The binder, a nanobody, covered one face of a helix near the N-terminus of a DNA base-flipping protein. Its footprint extended onto the end of a neighbouring helix and the surrounding loops, including the target's aromatic C-terminal tail. All structures and binding outcomes here were predicted from modelled interfaces, not measured.

Target sequence: MDTHDSFPQRVWQIVAAIPEGYVTTYGDVARLAGSPRAARQVGGVLKRLPEGSSLPWHRVVNRHGIISLTGPDLQRQRQALLAEGVVVSGDGRIDMQRFRWVY

Starting nanobody: DVQLVESGGGLVQPGGSLRLSCAASGFTLNDYNMGWFRQAPGKEREFIGTISRGSDKTWYAVSEKGRFTISRDNSKNTLYLQMNSLRPEDTAVYYCARLDINPSTGLQIYWGQGTLVTVSS

Computed backbone of the complex, before any changes:
């Protein structure tokens, strides 16, 4: 196993694989990237995406199935998920039994 | 045996175009998420983008907006990278890769051998 690939790039590769209409958690991404304790670092990687990136960061939510952003950023992520058929409450809650990525 | 063989690299002038091919054997391309990477001299390998298994949806991690396009021809089991408006900084070895996500072992990457693209006058 080659573990010398950068952690940010492994995060990008996993997030790119999340299918439309599904979500996963920061913790799941961290575990799949080989660093199961690095959920906060996943969040940092996604926040620092290059401008113009089409990576589907909107498909990543917290361990409770809630969008962790607030205000206009919450609504932006919520609108992206709604466009993909994911049901999201006004305050950013998602039924993870229904929408969690099964890989 | 899983094999990925890139071709189509070479010397190209700035502003030019090049299409890279990645011939896959030992598996059906459409069943897997596939990606393109590049590595310029002295730099880390850089993720360019991916095409999703079972669909034509693509994602680009590099801010090359509109210059690079990933596509797949399932009848030829071949992945493509179309590169337009090439610049000297695009000089790199280009790799295709199969991106496996396994619940027990996580992300596993199967690399091609690479094809060199040189952009210079």

Residues were numbered sequentially along each chain, without an antibody numbering scheme. In the starting model, binder framework residues Phe37, Arg45 and Phe47 met target Gln9, Trp12 and Gln13. CDR2 lay over target Ala16, while CDR3 reached target Leu32, Trp101 and Tyr103. Each mutant was made from and compared with the working design, the best sequence up to that point.

The CDR2 mutant T50G/K57V underperformed the starting design in silico by a wide margin. Binder Thr50 had rested against target Ala16, and Lys57 had formed a salt bridge with target Glu20. Glycine removed one side chain and valine the charge of the other, and no reliable complex was predicted. Either loss could have contributed.

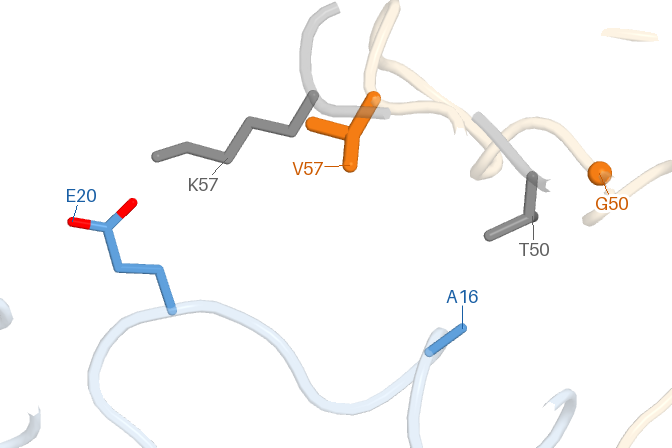
K57V and T50G are shown near target Ala16 and Glu20, with old side chains in gray, new ones in orange and target residues in blue. These views use one predicted model apiece and draw its polar contacts as dashes; the description keeps to bonds found in a majority of the models.

With S52H and K57H, also in CDR2, the mutant roughly matched the working design and was not retained. Binder Ser52 had only grazed target Ala16, whereas His52 hydrogen-bonded to its backbone and packed against both it and Ala17. Binder His57 gave up the salt bridge to target Glu20, so a gain and a loss may have cancelled.

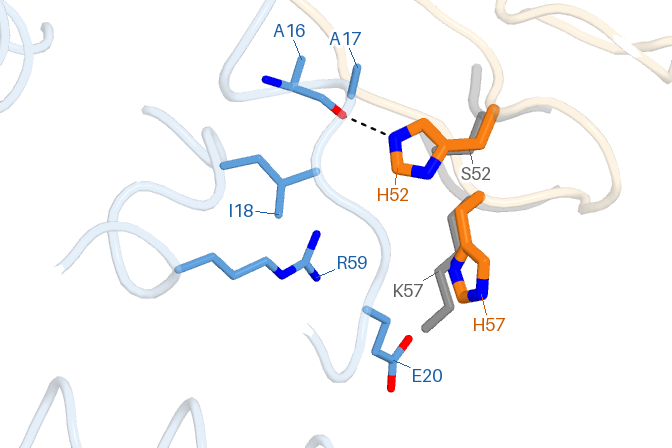
S52H and K57H are shown with target Ala16, Ala17, Ile18, Glu20 and Arg59.

Combining S52I and T58H in CDR2 with I109T in CDR3 gave a mutant that outperformed the working design in silico. Binder Ile52 brushed target Ala16 and Ala17, Thr109 lightly touched target Met1, Asp5 and Gln13, and position 58 made no persistent contact before or after. Binder Arg45 gained packing against target His4. These small changes did not clearly explain the improvement, and all three substitutions were carried forward.

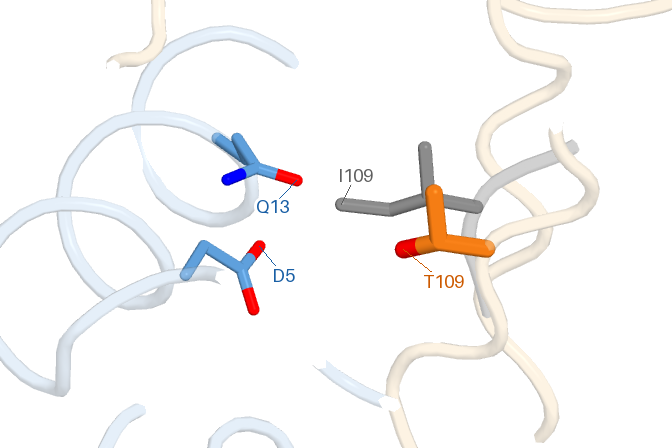
I109T is shown beside target Asp5 and Gln13.

W59M in CDR2, paired with Q108W in CDR3, greatly underperformed in silico. Binder Trp59 had spanned target Ala16, Ser54 and Leu55, and Gln108 had lain against target Met1. The mutant could not be placed with confidence. Flexible methionine may have been a poor replacement for a broad ring bridging helix and loop, although the added bulk at binder position 108 could also have mattered.

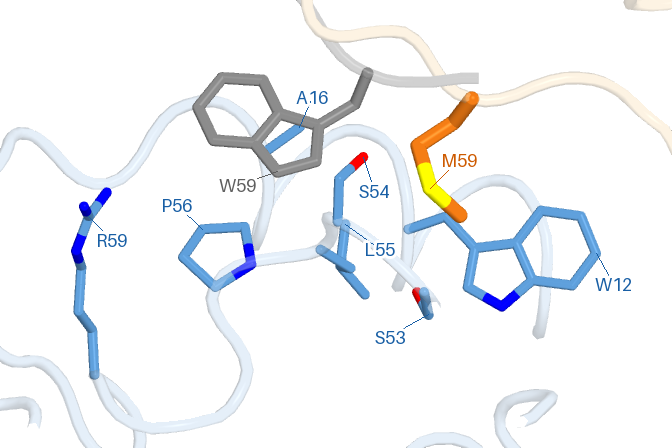
W59M is shown among target Trp12, Ala16, Ser54, Leu55 and nearby residues.

The mutant K57I/I101S/Q108F, spanning CDR2 and CDR3, underperformed severely in silico. Binder Ile101 had sat in a hydrophobic cluster of target Ile14, Leu32, Trp101 and Tyr103, a setting ill suited to a small polar serine. However, the binder also lost the lysine paired with target Glu20 and the glutamine touching target Met1, so the absence of a dependable binding mode could not be assigned to one substitution.

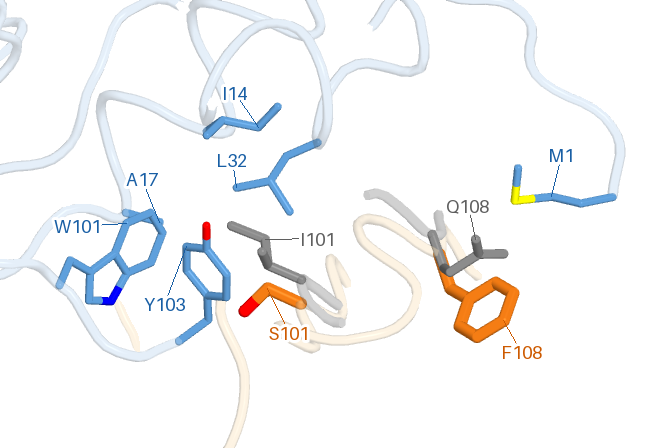
I101S and Q108F are overlaid on the earlier design's pose, near target Met1, Ile14, Leu32, Trp101 and Tyr103.

Three adjacent CDR3 substitutions, L107D, Q108F and T109F, together underperformed by a large margin in silico. Binder Leu107 had packed against target Arg10, Gln13 and Ile14, while its backbone hydrogen-bonded to that of target Leu32. Binder positions 108 and 109 had lain near the target's N-terminus. No convincing complex emerged, plausibly because aspartate is costly to bury, though the two new rings may have added crowding.

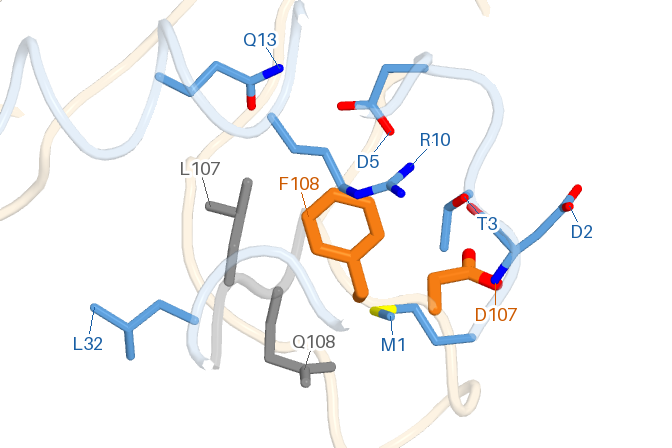
L107D and Q108F are superimposed on the earlier design's pose, near target Met1, Asp5, Arg10, Gln13 and Leu32.

In CDR1, L29I with N33H outperformed the working design in silico. Binder Asn33 had scarcely reached target Ala17, but His33 packed against it. Binder position 29 made no lasting contact in either form, and Ile101 lost its packing against target Ile14. The histidine ring may have covered the alanine's methyl group better, although its effect was not isolated. Both substitutions were kept.

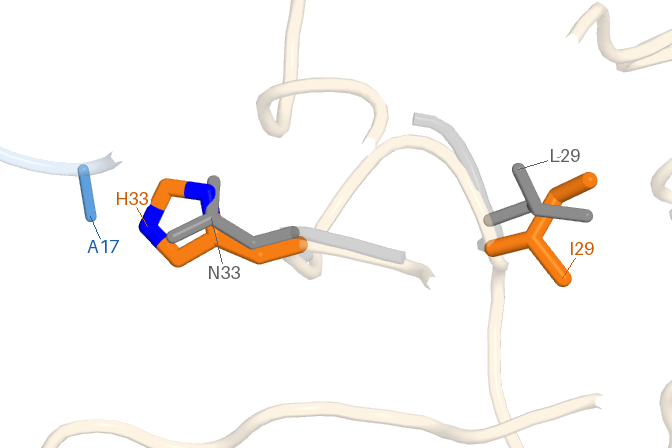
N33H and L29I are shown with target Ala17.

The CDR3 mutant L107Y/Q108I strongly underperformed in silico. Binder Tyr107 preserved the leucine's packing partners and the backbone bond to target Leu32. It added hydrogen bonds to target Asp5 and Gln13 but lost one to Arg10, while binder position 108 remained without steady contact. Elsewhere, binder Ile101 regained target Ile14, and Phe47 lost its backbone hydrogen bond to target Gln9. The larger ring may have shifted the binder's seating, and the new hydrogen bonds did not rescue the mutant.

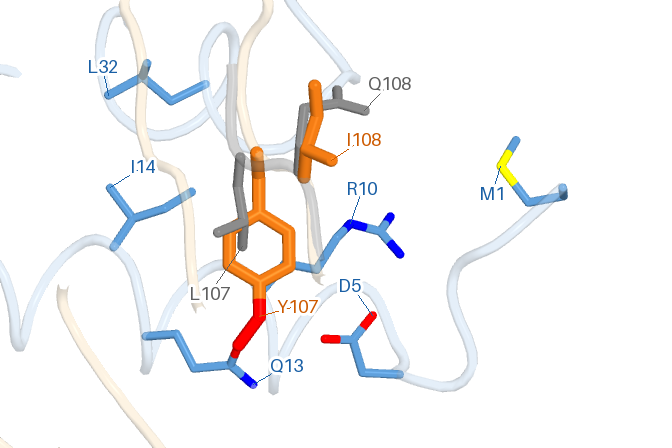
L107Y and Q108I are shown with target Met1, Asp5, Arg10, Gln13, Ile14 and Leu32.

When P103S and L107V were introduced into CDR3, the mutant underperformed heavily in silico. Binder Pro103 had packed against target Tyr103 and hydrogen-bonded through its backbone to target Arg31. Serine could have loosened the loop, and valine may have been too short to reproduce leucine's fit against the target helix. The bound arrangement was too uncertain to confirm either idea.

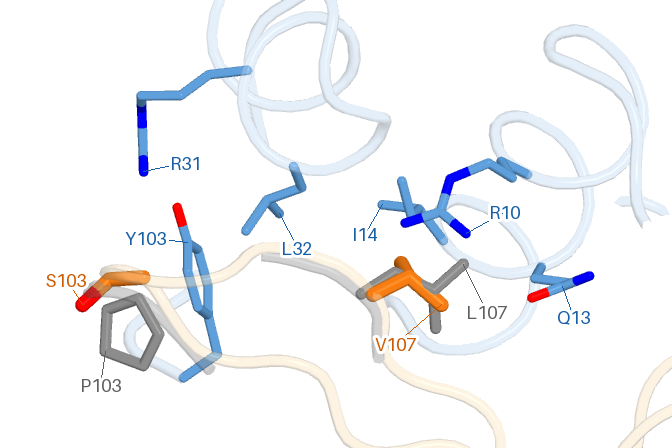
L107V and P103S are shown with target Arg10, Gln13, Ile14, Arg31, Leu32 and Tyr103.

K57I in CDR2, with P103R and Q108T in CDR3, underperformed in silico. Binder Arg103 kept the proline's contacts with target Arg31 and Tyr103, and position 108 still had no stable partner. The clearest change was that binder Ile57 lost the salt bridge to target Glu20 and gained nothing in return. This was a plausible cause, as was the loss of proline's rigidity.

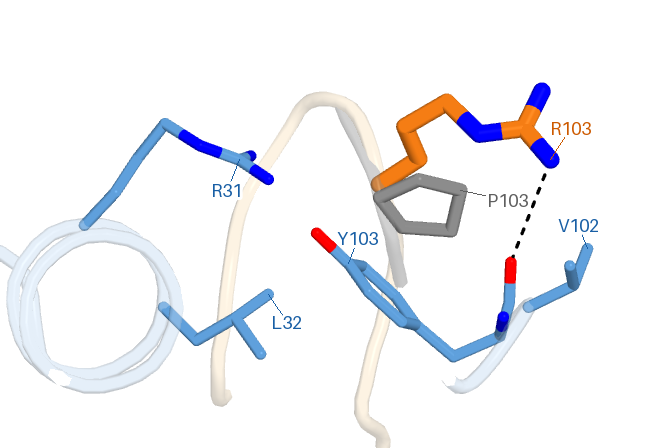
P103R is shown beside target Arg31, Leu32, Val102 and Tyr103.

A mutant carrying I52R in CDR2 and T109I in CDR3 greatly underperformed in silico. Binder Ile52 had skimmed target Ala16 and Ala17, whereas Arg52 reached target Pro19 and brought its positive charge close to target Arg59. Binder position 109 remained peripheral. Charge repulsion may have contributed, though the two substitutions were not separated.

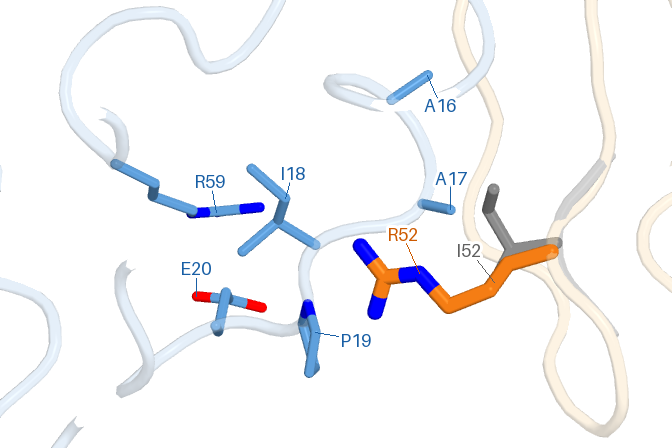
I52R is shown with target Ala16 through Glu20 and Arg59.

The CDR3 pair L107D/T109L underperformed the working design in silico, and the gap was large. Binder Thr109 had made only glancing contacts, whereas Leu107 had been seated against target Arg10, Gln13 and Ile14. As with the earlier aspartate mutant, no reliable pose was found. This suggested that the site needed nonpolar packing despite the nearby target arginine.

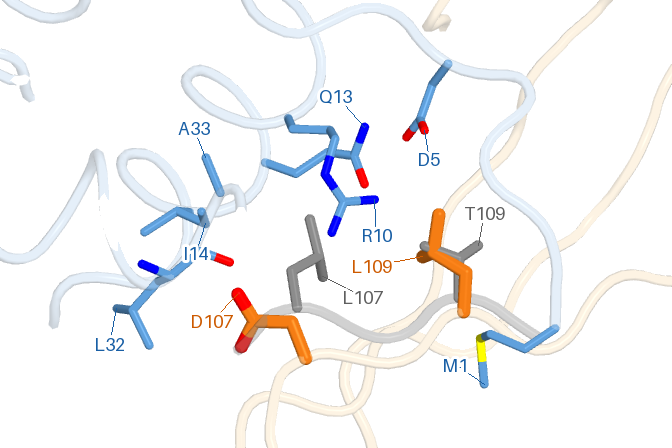
L107D and T109L are laid onto the earlier design's pose, near target Asp5, Arg10, Gln13, Ile14 and Leu32.

With K57R in CDR2 and N102L in CDR3, the mutant outperformed the working design in silico. Binder Arg57 exchanged the lysine's salt bridge for hydrogen bonds to the backbone of target Ala16 and Ile18. Arginine can donate several such bonds at once, which may have outweighed its proximity to target Arg59. Binder Leu102 brushed target Leu32, as the asparagine had, and also Tyr103. Binder Ile52 and Ile101 gained packing against target Ala17 and Tyr103, respectively. Both substitutions were carried forward, with their separate contributions unresolved.

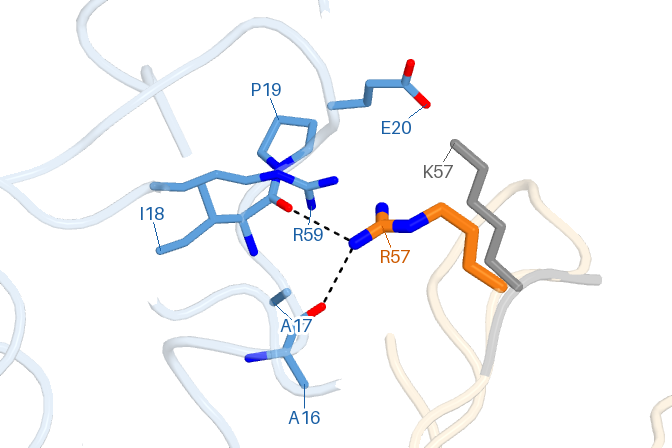
K57R is shown with target Ala16, Ala17, Ile18, Pro19, Glu20 and Arg59.

W59H in CDR2 and L99Y in CDR3 together underperformed sharply in silico. Binder His59 kept target Ala16, touched Pro56 and hydrogen-bonded to the Ser54 backbone, but lacked the tryptophan's packing against target Trp12 and Leu55. Binder Tyr99 packed against target Gln13, which the leucine had only grazed, and bonded to its backbone. Binder Ile52 lost its packing against target Ala17, while Ile101 regained target Ile14. The new contacts may not have repaid the lost aromatic surface.

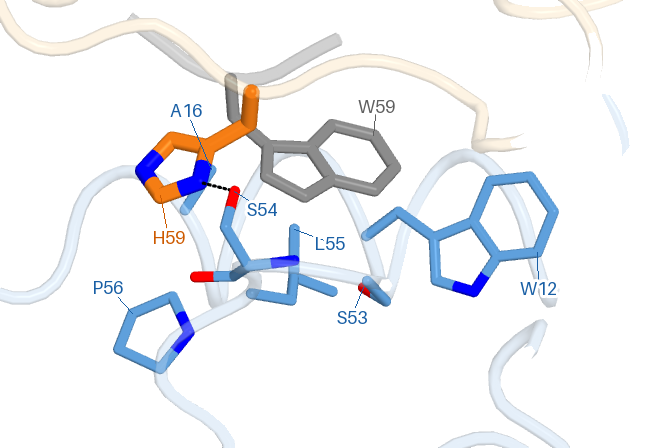
W59H is shown with target Trp12, Ala16 and Ser53 through Pro56.

The mutant I52F/L99Y/P103N, spanning CDR2 and CDR3, underperformed in silico. Binder Phe52 extended its packing to target Ala16, Tyr99 rested on target Gln13, and Asn103 kept the proline's contacts while adding a hydrogen bond to target Arg31. Binder Arg57 and Ile101 also gained contacts, with target Ala17 and Ile14, respectively. These apparent gains did not explain the decline.

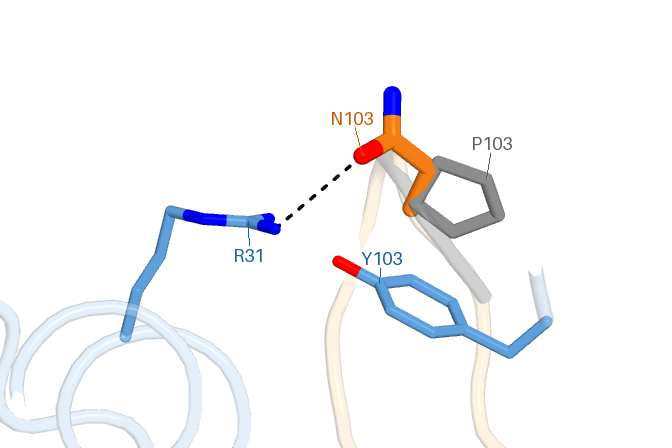
P103N is shown beside target Arg31 and Tyr103.

I52S and R57K, which restored two starting CDR2 residues, underperformed by a wide margin in silico. Binder Ser52 lost the packing against target Ala17, and Lys57 returned to target Glu20 at the expense of the backbone hydrogen bonds. Binder Trp111 also lost packing against target Asp2. Because Leu102 remained in the binder, the result supported the value of Ile52 and Arg57 as a pair.

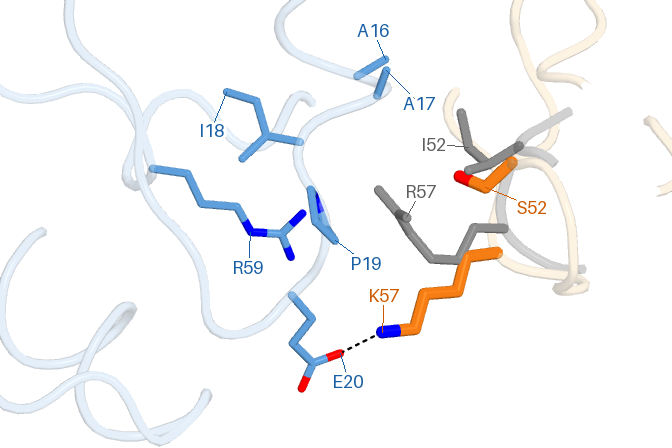
R57K and I52S are shown with target Ala16 through Glu20 and Arg59.

Pairing H33V in CDR1 with L99F in CDR3 produced a mutant that severely underperformed in silico. Binder His33 had covered target Ala17, and Leu99 had lightly touched target Gln13. The mutant had no well-defined placement on the target. Loss of the histidine ring, crowding by phenylalanine, or both could have been responsible.

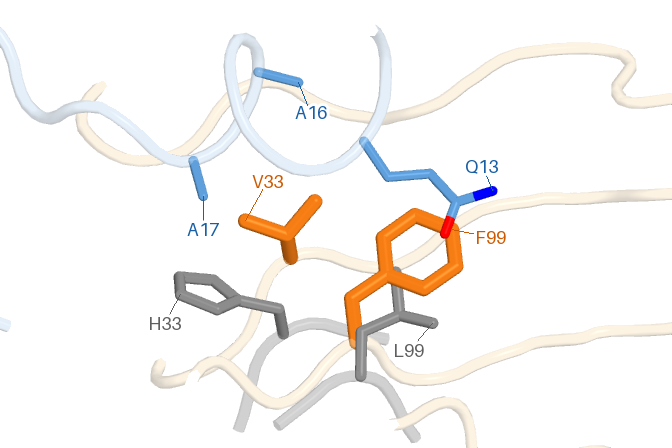
H33V and L99F are shown with target Gln13, Ala16 and Ala17.

The best design overall carried L29I, N33H, S52I, K57R, T58H, N102L and I109T. It far outperformed the starting nanobody in silico, and its interface was predicted with confidence.

Final sequence: DVQLVESGGGLVQPGGSLRLSCAASGFTINDYHMGWFRQAPGKEREFIGTIIRGSDRHWYAVSEKGRFTISRDNSKNTLYLQMNSLRPEDTAVYYCARLDILPSTGLQTYWGQGTLVTVSS

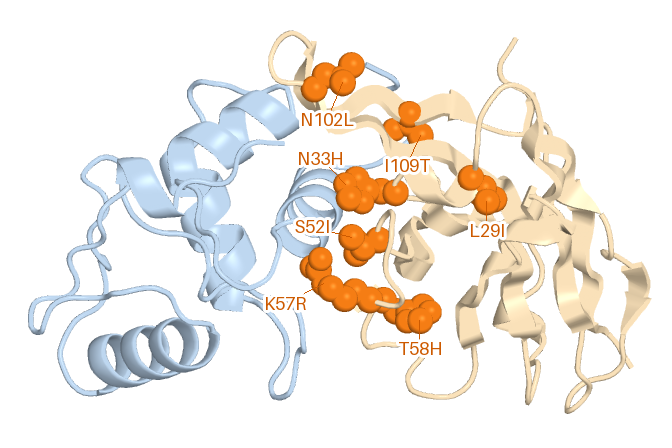
The whole final complex is shown with the target in pale blue, the binder in pale orange and side chains that differ from the start as orange spheres.

Taken together, the predictions favored a binder that covered the target helix with closely fitting, largely nonpolar side chains. In the framework, binder Phe37, Arg45, Phe47 and Trp111, which were never varied, held the target's N-terminal stretch from Asp2 to Gln13. Around target Ala16 and Ala17, the preferred binder residues were histidine at 33, isoleucine at 52 and an arginine at 57 that bonded to the target backbone, with tryptophan at 59 bridging to target Trp12, Ser54 and Leu55. In CDR3, the models favored Ile101 against target Leu32, Trp101 and Tyr103, Pro103 beside target Arg31, and Leu107 against target Arg10, Gln13 and Ile14.

Since every mutant combined substitutions, the choices to avoid remained inferences. The predictions disfavored binders with aspartate, valine or tyrosine at 107, smaller residues at 59, serine at 101, aromatic rings at 99, arginine at 52, aliphatic residues at 57 or replacements for Pro103. They generally favored preserving the existing fit over adding hydrogen bonds at its expense.